The target is a polymorphic toxin type 27 domain-containing protein from Streptomyces.

Target sequence: MLAGDTPVLVHNSGGCPTDVALGTRKHGLRDFADGKGYTHYLDSDIWEAQVRAAAHNPNVRLHVRLDGFSGSNPSEQFASAYKNGSGGNWFATEREMYHVGKAVRVGDRSWDSITFYRGGAEVKVPMPGFLSGG

Starting minibinder sequence: QSPLTPRQYETYAEFMADNLKAGRISRAVVEFTMRDLGMTRAQFEDFMRRFFLRNGKPKDAERFLRVVRAL

In silico complex, binder last:
């Protein structure tokens, strides 16, 4: 949810966020999100519910920073996090990728609607073969 | 905002059911979920009760309502 943004004083108070940033605290998510004006949930005690809601809402633009993810390329970075996040033993960012991938799998979000970043630049990430729906 | 699709309602119910199983139902999560679904507490309780019943899980319906009403 974003508040206060233009000289015409149009606010989207009480609505869902327009842009949400996901990624790891240790690899600059906060500064990235703050610099872009994207919502982040790093300080939320209900972050998982908020991330799940954003992932399954196609009207929310998702911005996923892959910095610090394990994997030799962006697709492997996402797939590894998704796999770990689907299990019983995950880090928070891995759980975020689980919810993103789940939203794609069930058809709530297209893969192409997700913007991925590494080192501050957008990167193309081929959809992993185990996801369907896009 | 646009109304949720039937699929979106279903996946929300599944998420809440997962949270029940994991012991992660809190007042804050319920209030956020109700706001996001656009439901009153009574509507949300009925929505989840019907979800559990149509999935053949009447004991889970009872447990969910007991947990939520105790918050």
């Amino acid at each position: 949810m974003l508040a206060g943004d233009t000289p015409v004083l149009v606010h989207n108070s009480g609505g869902c966020p327009t842009d949400v940033a996901l990624g790891t605290r240790k690899h600059g998510l906060r500064d990235f999100a703050d610099g872009k004006g994207y919502t982040h949930y790093l300080d939320s005690d209900i972050w998982e519910a908020q991330v799940r809601a954003a992932a399954h809402n196609p009207n929310v633009r998702l911005h996923v920073r892959l910095d610090g993810f394990s994997g030799s390329n962006p697709s492997e970075q996402f797939a590894s996090a998704y796999k770990n996040g689907s299990g019983g033993n995950w880090f928070a960012t891995e759980r975020e990728m689980y919810h993103v991938g789940k939203a794609v799998r069930v058809g709530d979000r297209s893969w192409d609607s997700i913007t991925f970043y590494r080192g501050g630049a957008e990167v193309k990430v081929p959809m992993p073969g185990f996801l369907s729906g896009g | 905002q646009s109304p949720l699709t039937p699929r979106q309602y279903e996946t929300y119910a599944e998420f809440m059911a997962d949270n029940l199983k994991a012991g992660r139902i809190s007042r804050a999560v319920v209030e956020f979920t109700m706001r996001d679904l656009g439901m009153t507490r009574a509507q949300f309780e009925d929505f989840m009760r019907r979800f559990f019943l149509r999935n053949g899980k009447p004991k889970d319906a009872e447990r969910f309502l007991r947990v939520v009403r105790a918050l």

Every structure and outcome here is computed by a model that predicts structures, and no binding has been measured.

## Variant 1

Problem: In the starting binder, the first parent, Tyr12 rests against target Arg52, Glu14 grazes target Lys102, and Arg35 lies against target Gly14. What comes of mutating Tyr12 to Arg, Glu14 to Tyr and Arg35 to Pro?

Solution: A large predicted loss, and the model cannot place the binder reliably. Arginine may be repelled by target Arg52, and proline may disrupt the binder's second helix, but the effects cannot be separated. The parent stays.

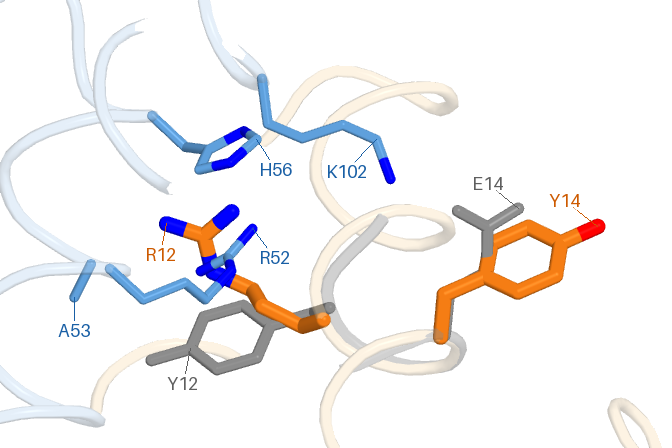
Tyr12 to Arg and Glu14 to Tyr, overlaid on the parent's pose, with old side chains gray, new ones orange, and target Arg52, Ala53, His56 and Lys102 blue. Each close-up shows one of several predicted models, with close polar atoms joined by dashes; some don't hold up in repeat predictions, and the text doesn't count them.

## Variant 2

Problem: Phe15, on the binder's first helix, nestles among target Glu48, Ala49, Arg52 and His99. What does Phe15 to Thr do?

Solution: This mutation alone brings a large predicted loss and is dropped. No dependable pose remains, probably because threonine is too small to cover the surface that the ring covers.

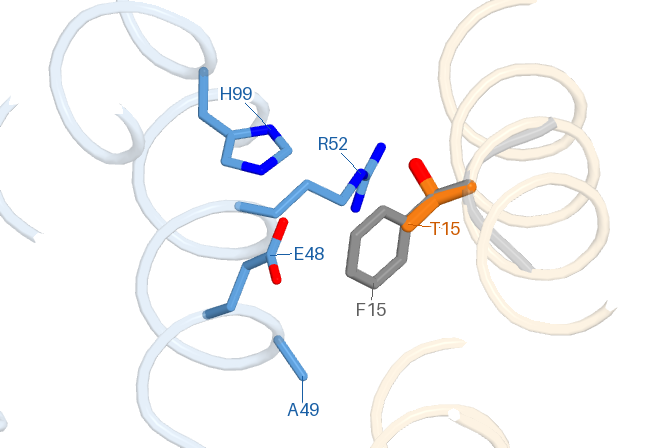
Phe15 to Thr, overlaid on the parent's pose beside target Glu48, Ala49, Arg52 and His99.

## Variant 3

Problem: Phe32, on the binder's second helix, sits against target Ile46, Ala49, Gln50 and Ala53. How does Phe32 to Tyr fare?

Solution: The predicted loss is large, the binder's placement becomes uncertain, and Phe32 stays. Tyrosine adds only a hydroxyl, which suggests that this mostly nonpolar patch lacks the room or a hydrogen-bond partner for it.

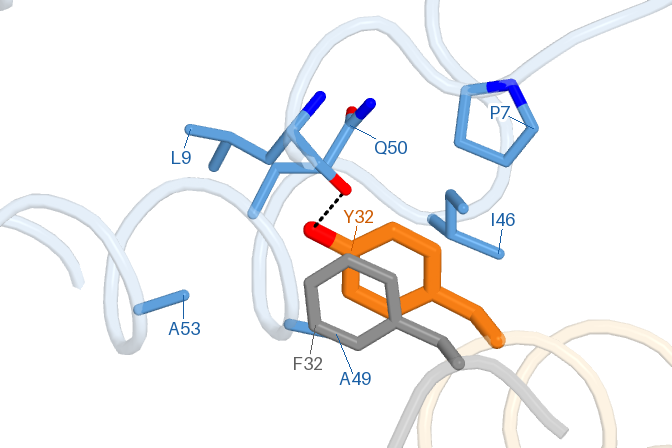
Phe32 to Tyr, with target residues including Ile46, Ala49, Gln50 and Ala53.

## Variant 4

Problem: Binder Phe15 covers the patch around target Ala49, the binder's loop residue Arg24 forms a salt bridge with target Glu48, and binder Asp36 grazes target Ala53. What follows from Phe15 to Tyr, Arg24 to Gln and Asp36 to Ala?

Solution: The set is discarded after a large predicted loss, with no trustworthy pose. Burying a hydroxyl and giving up a salt bridge are both plausible costs.

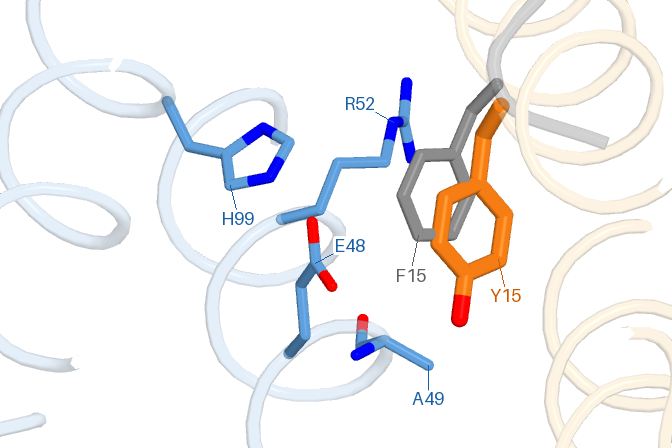
Phe15 to Tyr on the parent's pose, with target Glu48, Ala49, Arg52 and His99.

## Variant 5

Problem: Binder Tyr12 and Phe15 both lean on target Arg52, and binder Arg35 meets target Gly14. What is the effect of Tyr12 to Ile, Phe15 to Ile and Arg35 to Lys?

Solution: Together they produce a large predicted loss, so the parent stands. The model finds no convincing fit. Branched isoleucine may be a poor substitute for the flat ring at position 15, though this variant does not isolate that mutation.

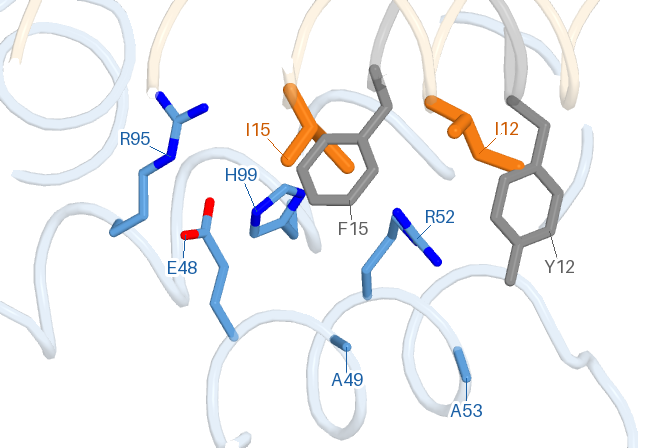
Phe15 to Ile and Tyr12 to Ile, with target Glu48, Ala49, Arg52, Ala53, Arg95 and His99.

## Variant 6

Problem: Binder Gln1 has no lasting target contact, while Thr11, on the first helix, hydrogen-bonds to target Arg52 and Asp108 and touches target Val106. What happens with Gln1 to Tyr and Thr11 to His?

Solution: A large predicted loss leaves the pose unresolved, and neither mutation is kept. Position 11 is the likelier cause, since histidine may crowd a site that small threonine fits.

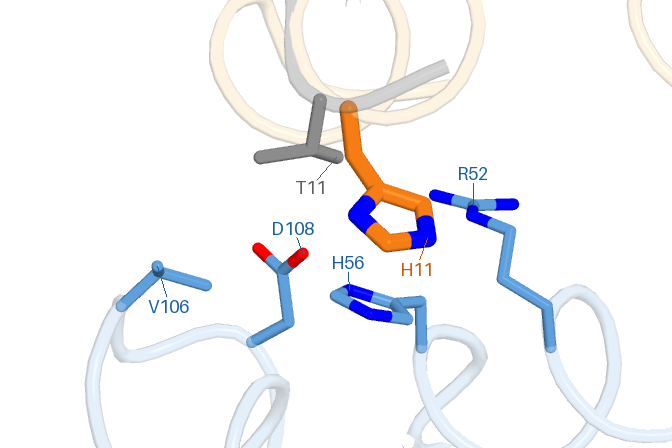
Thr11 to His, overlaid on the parent's pose among target Arg52, His56, Val106 and Asp108.

## Variant 7

Problem: Binder Tyr12 contacts target Arg52, and binder Phe32 covers the patch around target Ile46 and Ala53. How do Tyr12 to Leu and Phe32 to Met perform?

Solution: The pair gives a large predicted loss and is set aside. No reliable complex is available to inspect, but flexible methionine may cover the patch less well than a rigid ring. The leucine could also contribute.

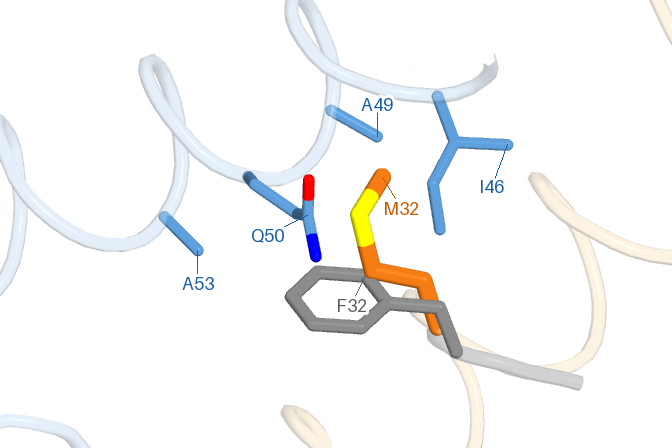
Phe32 to Met on the parent's pose, with target Ile46, Ala49, Gln50 and Ala53.

## Variant 8

Problem: Binder Phe15 lies among target Glu48, Ala49, Arg52 and His99, binder Val29 rests on target Ile46, and binder Asp36 brushes target Ala53. What results from Phe15 to Trp, Val29 to Phe and Asp36 to Gln?

Solution: The prediction is essentially unchanged, and the parent is retained. In a shifted pose, Trp15 keeps the same neighbours, Phe29 meets target Ala49, and Gln36 grazes target Gly15. Binder Tyr12 moves from target Arg52 to Ala53, while binder Thr11 leaves target Val106 and gains a backbone hydrogen bond with target Arg52. Position 15 thus seems to accept a larger aromatic ring, at least alongside these mutations.

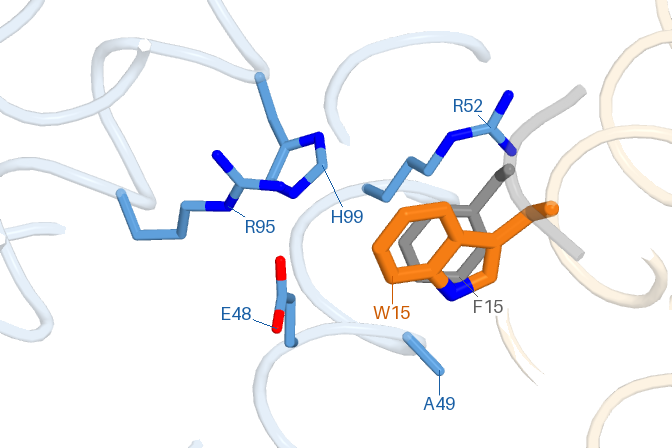
Phe15 to Trp, with target Glu48, Ala49, Arg52, Arg95 and His99.

## Variant 9

Problem: Binder Arg24 pairs with target Glu48 but also sits near the positive target Arg95. Binder Tyr12 and Arg35 touch target Arg52 and Gly14, respectively. What do Tyr12 to Gln, Arg24 to Glu and Arg35 to Leu bring?

Solution: They bring a large predicted loss and no settled pose, so the parent continues. Reversing the charge at position 24 may turn attraction to target Glu48 into repulsion, although the other mutations may share the blame.

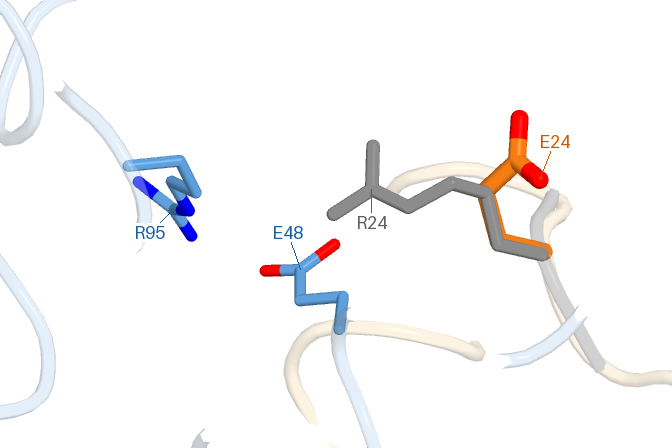
Arg24 to Glu, overlaid on the parent's pose near target Glu48 and Arg95.

## Variant 10

Problem: Asp18, on the binder's first helix, makes no consistent target contact, and Asp36, on its second, only skims target Ala53. What is predicted for Asp18 to Glu and Asp36 to Glu?

Solution: A predicted gain makes this the new parent. Glu18 forms a salt bridge with target Arg95, despite approaching the negative target Glu48. Glu36 still only skims target Ala53, and binder Thr11 loses its contact with target Val106. Glutamate's extra carbon probably lets position 18 reach its partner, though neither mutation is tested alone.

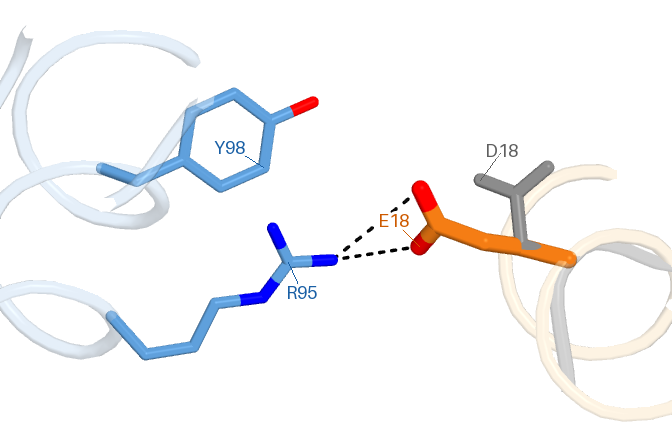
Asp18 to Glu, with the old binder overlaid on the new pose beside target Arg95 and Tyr98.

## Variant 11

Problem: Binder Arg7 now lightly touches target Val106 and Asp108, Phe15 occupies its patch by target His99, and Glu18 pairs with target Arg95. What about Arg7 to Ala, Phe15 to Leu and Glu18 to Leu?

Solution: The outcome is a large predicted loss, and none is carried forward. The binder has no credible placement, perhaps because an aromatic ring and a salt bridge disappear at once.

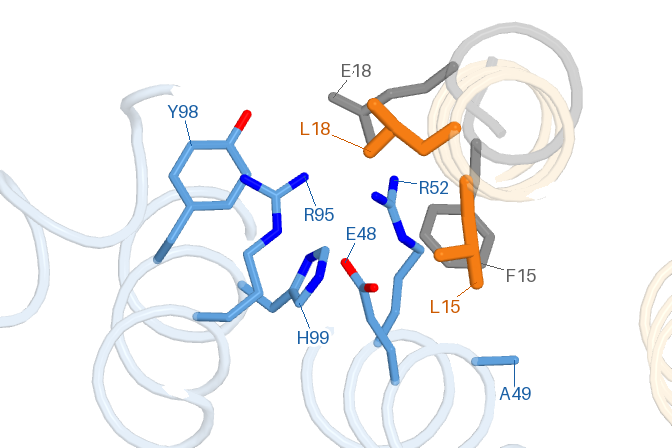
Phe15 to Leu and Glu18 to Leu, with target Glu48, Ala49, Arg52, Arg95, Tyr98 and His99.

## Variant 12

Problem: Binder Arg7 brushes target Val106 and Asp108, and binder Arg24 bridges to target Glu48. How does the design respond to Arg7 to Leu and Arg24 to Met?

Solution: It suffers a large predicted loss, its pose is in doubt, and both arginines stay. Each mutation removes a positive charge near a target carboxylate, so lost attraction is a reasonable explanation.

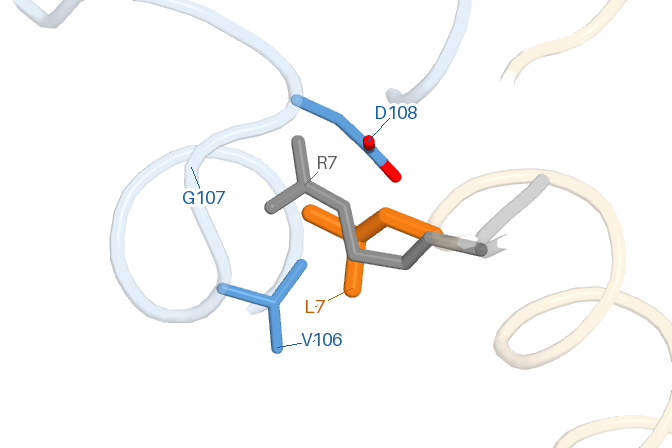
Arg7 to Leu, with target Val106, Gly107 and Asp108.

## Variant 13

Problem: Binder Phe32 spans target Ile46, Ala49, Gln50 and Ala53, while binder Arg35 has no stable contact in this parent. What comes of Phe32 to Ala and Arg35 to Phe?

Solution: A predicted loss keeps the parent in place. The binder adopts a different pose, in which Ala32 contacts only target Ile46 and Phe35 just reaches target Asn12 and Gly14. The new ring apparently does not make up for the one removed.

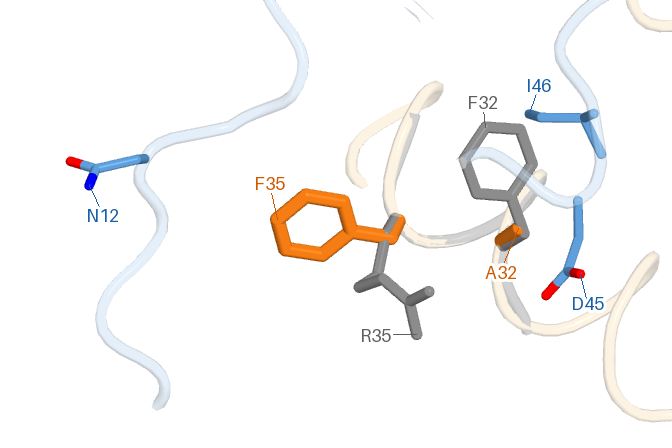
Phe32 to Ala and Arg35 to Phe, with the old binder overlaid on the new pose near target Asn12, Asp45 and Ile46.

## Variant 14

Problem: The target residues around binder Phe15 include both negative Glu48 and positive Arg52. What does Phe15 to Lys do?

Solution: Lysine causes a large predicted loss and is rejected. The model no longer positions the binder with confidence. As with threonine, the site seems to need a broad ring face, and a positive charge near target Arg52 may add to the cost.

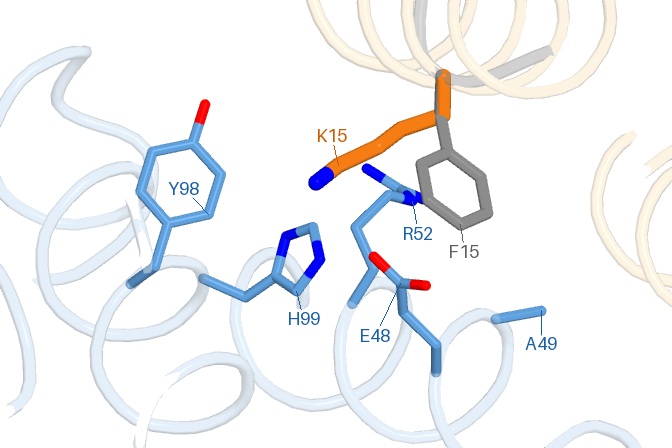
Phe15 to Lys on the parent's pose, with target Glu48, Ala49, Arg52, Tyr98 and His99.

## Variant 15

Problem: Tyr12, on the binder's first helix, lies against target Arg52. How does Tyr12 to Ile fare alone?

Solution: It yields a predicted gain, and the variant becomes the parent. Ile12 only grazes target Arg52, which gives up its hydrogen bond to binder Thr11 and forms a salt bridge with binder Glu36. The smaller side chain may free the arginine to make this pairing. The loss in variant 5, which includes this mutation, therefore probably stems from its companions.

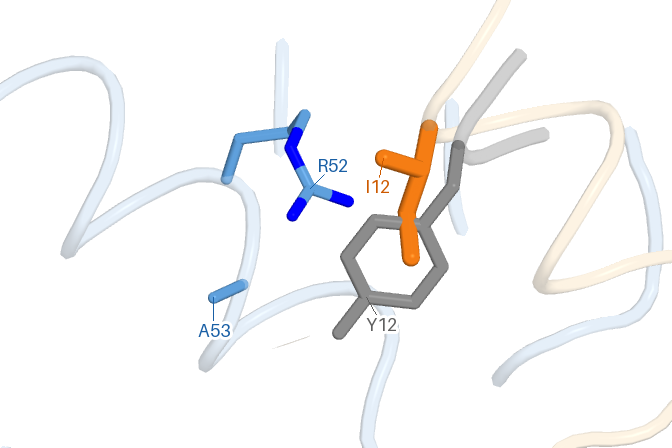
Tyr12 to Ile, with target Arg52 and Ala53.

## Variant 16

Problem: The binder's Asn19, on the first helix, and Thr33, on the second, have no regular target contacts, while its Val29 rests on target Ile46. What follows from Asn19 to Gln, Val29 to Leu and Thr33 to Glu?

Solution: The result is a predicted gain, and all three enter the parent. The pose shifts, and Glu33 takes over from binder Glu36 in the salt bridge with target Arg52. Gln19 brushes target Glu48, Leu29 skims target Ile46 and Ala49, and binder Arg7 loses a hydrogen bond to the backbone of target Gly107. Position 33 may be better placed to meet the arginine, but the credit belongs to the set.

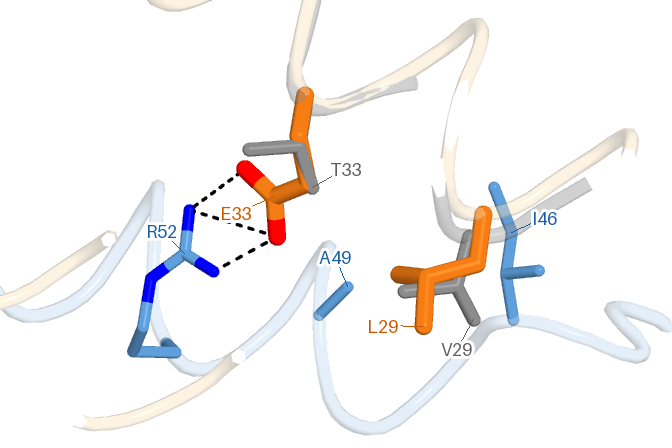
Val29 to Leu and Thr33 to Glu, with target Ile46, Ala49 and Arg52.

## Variant 17

Problem: Binder Ile12 and Gln19 make glancing contacts with target Arg52 and Glu48, respectively. What happens with Ile12 to Tyr and Gln19 to Asp?

Solution: The parent holds, as the pair shows a large predicted loss with no secure pose. Tyrosine might obstruct the salt bridge to target Arg52, and aspartate might repel target Glu48. Earlier parents dock with Tyr12, so the ring alone may not explain the size of the loss.

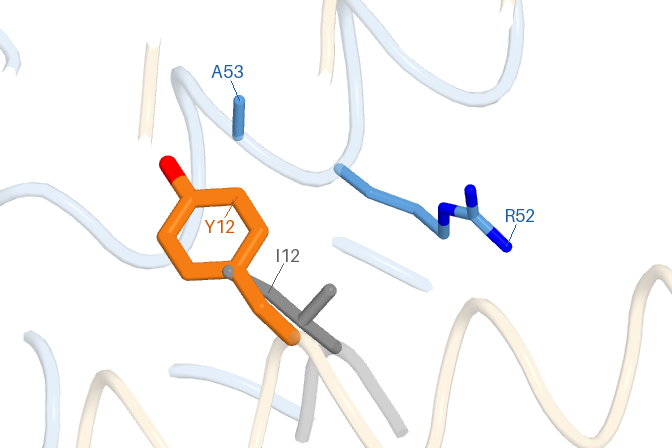
Ile12 to Tyr, with target Arg52 and Ala53.

## Variant 18

Problem: Binder Phe15 and Phe32 cover neighbouring patches that share target Ala49. What is the effect of Phe15 to Leu and Phe32 to Leu?

Solution: A large predicted loss follows, leaving the docking uncertain, and both phenylalanines remain. Leucine is also nonpolar, so ring size and shape probably matter at one or both sites.

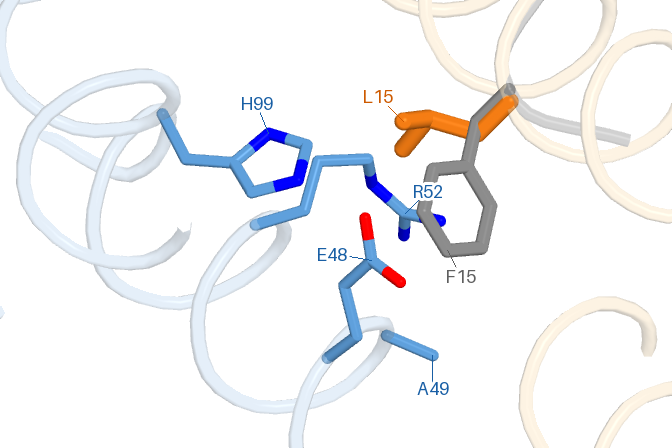
Phe15 to Leu, overlaid on the parent's pose with target Glu48, Ala49, Arg52 and His99.

## The resulting design

The best design is variant 16, a large predicted gain over the start, with a confidently modelled interface. It carries Tyr12 to Ile, Asp18 to Glu, Asn19 to Gln, Val29 to Leu, Thr33 to Glu and Asp36 to Glu.

Final sequence: QSPLTPRQYETIAEFMAEQLKAGRISRALVEFEMRELGMTRAQFEDFMRRFFLRNGKPKDAERFLRVVRAL

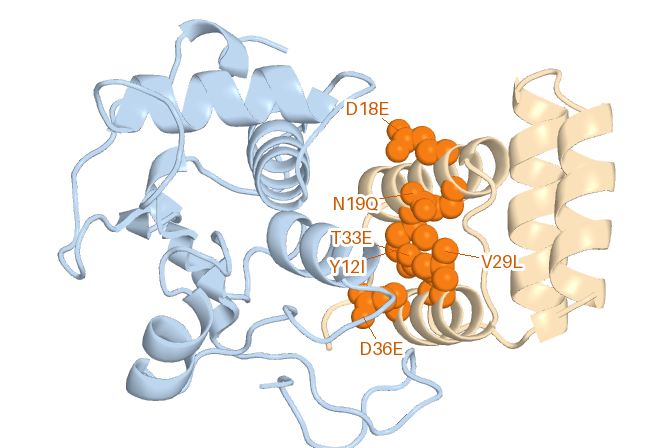
The whole final complex, with the target pale blue, the binder pale orange, and side chains that differ from the start as orange spheres.

## What this target wants

The predictions favor an interface built on two aromatic binder residues: Phe15 against target Glu48, Ala49, Arg52 and His99, and Phe32 against target Ile46, Ala49, Gln50 and Ala53. Tryptophan appears tolerable at position 15 in one combination.

Around these rings, they favor long side chains of complementary charge. Binder Glu14, Glu18 and Glu33 pair with target Lys102, Arg95 and Arg52, respectively, and binder Arg24 pairs with target Glu48. Isoleucine is preferred to tyrosine at binder position 12. On the binder's first helix, Arg7 also rests on target Val106, Gln8 hydrogen-bonds to the backbone of target His56, and small Thr11 fits against target Arg52 and His56.

The clearest things to avoid, each a large predicted loss on its own, are threonine or lysine at binder position 15 and tyrosine at 32. Evidence from combined mutations also argues, less firmly, against replacing either ring with an aliphatic side chain, putting histidine at 11, or removing the positive charge at 24.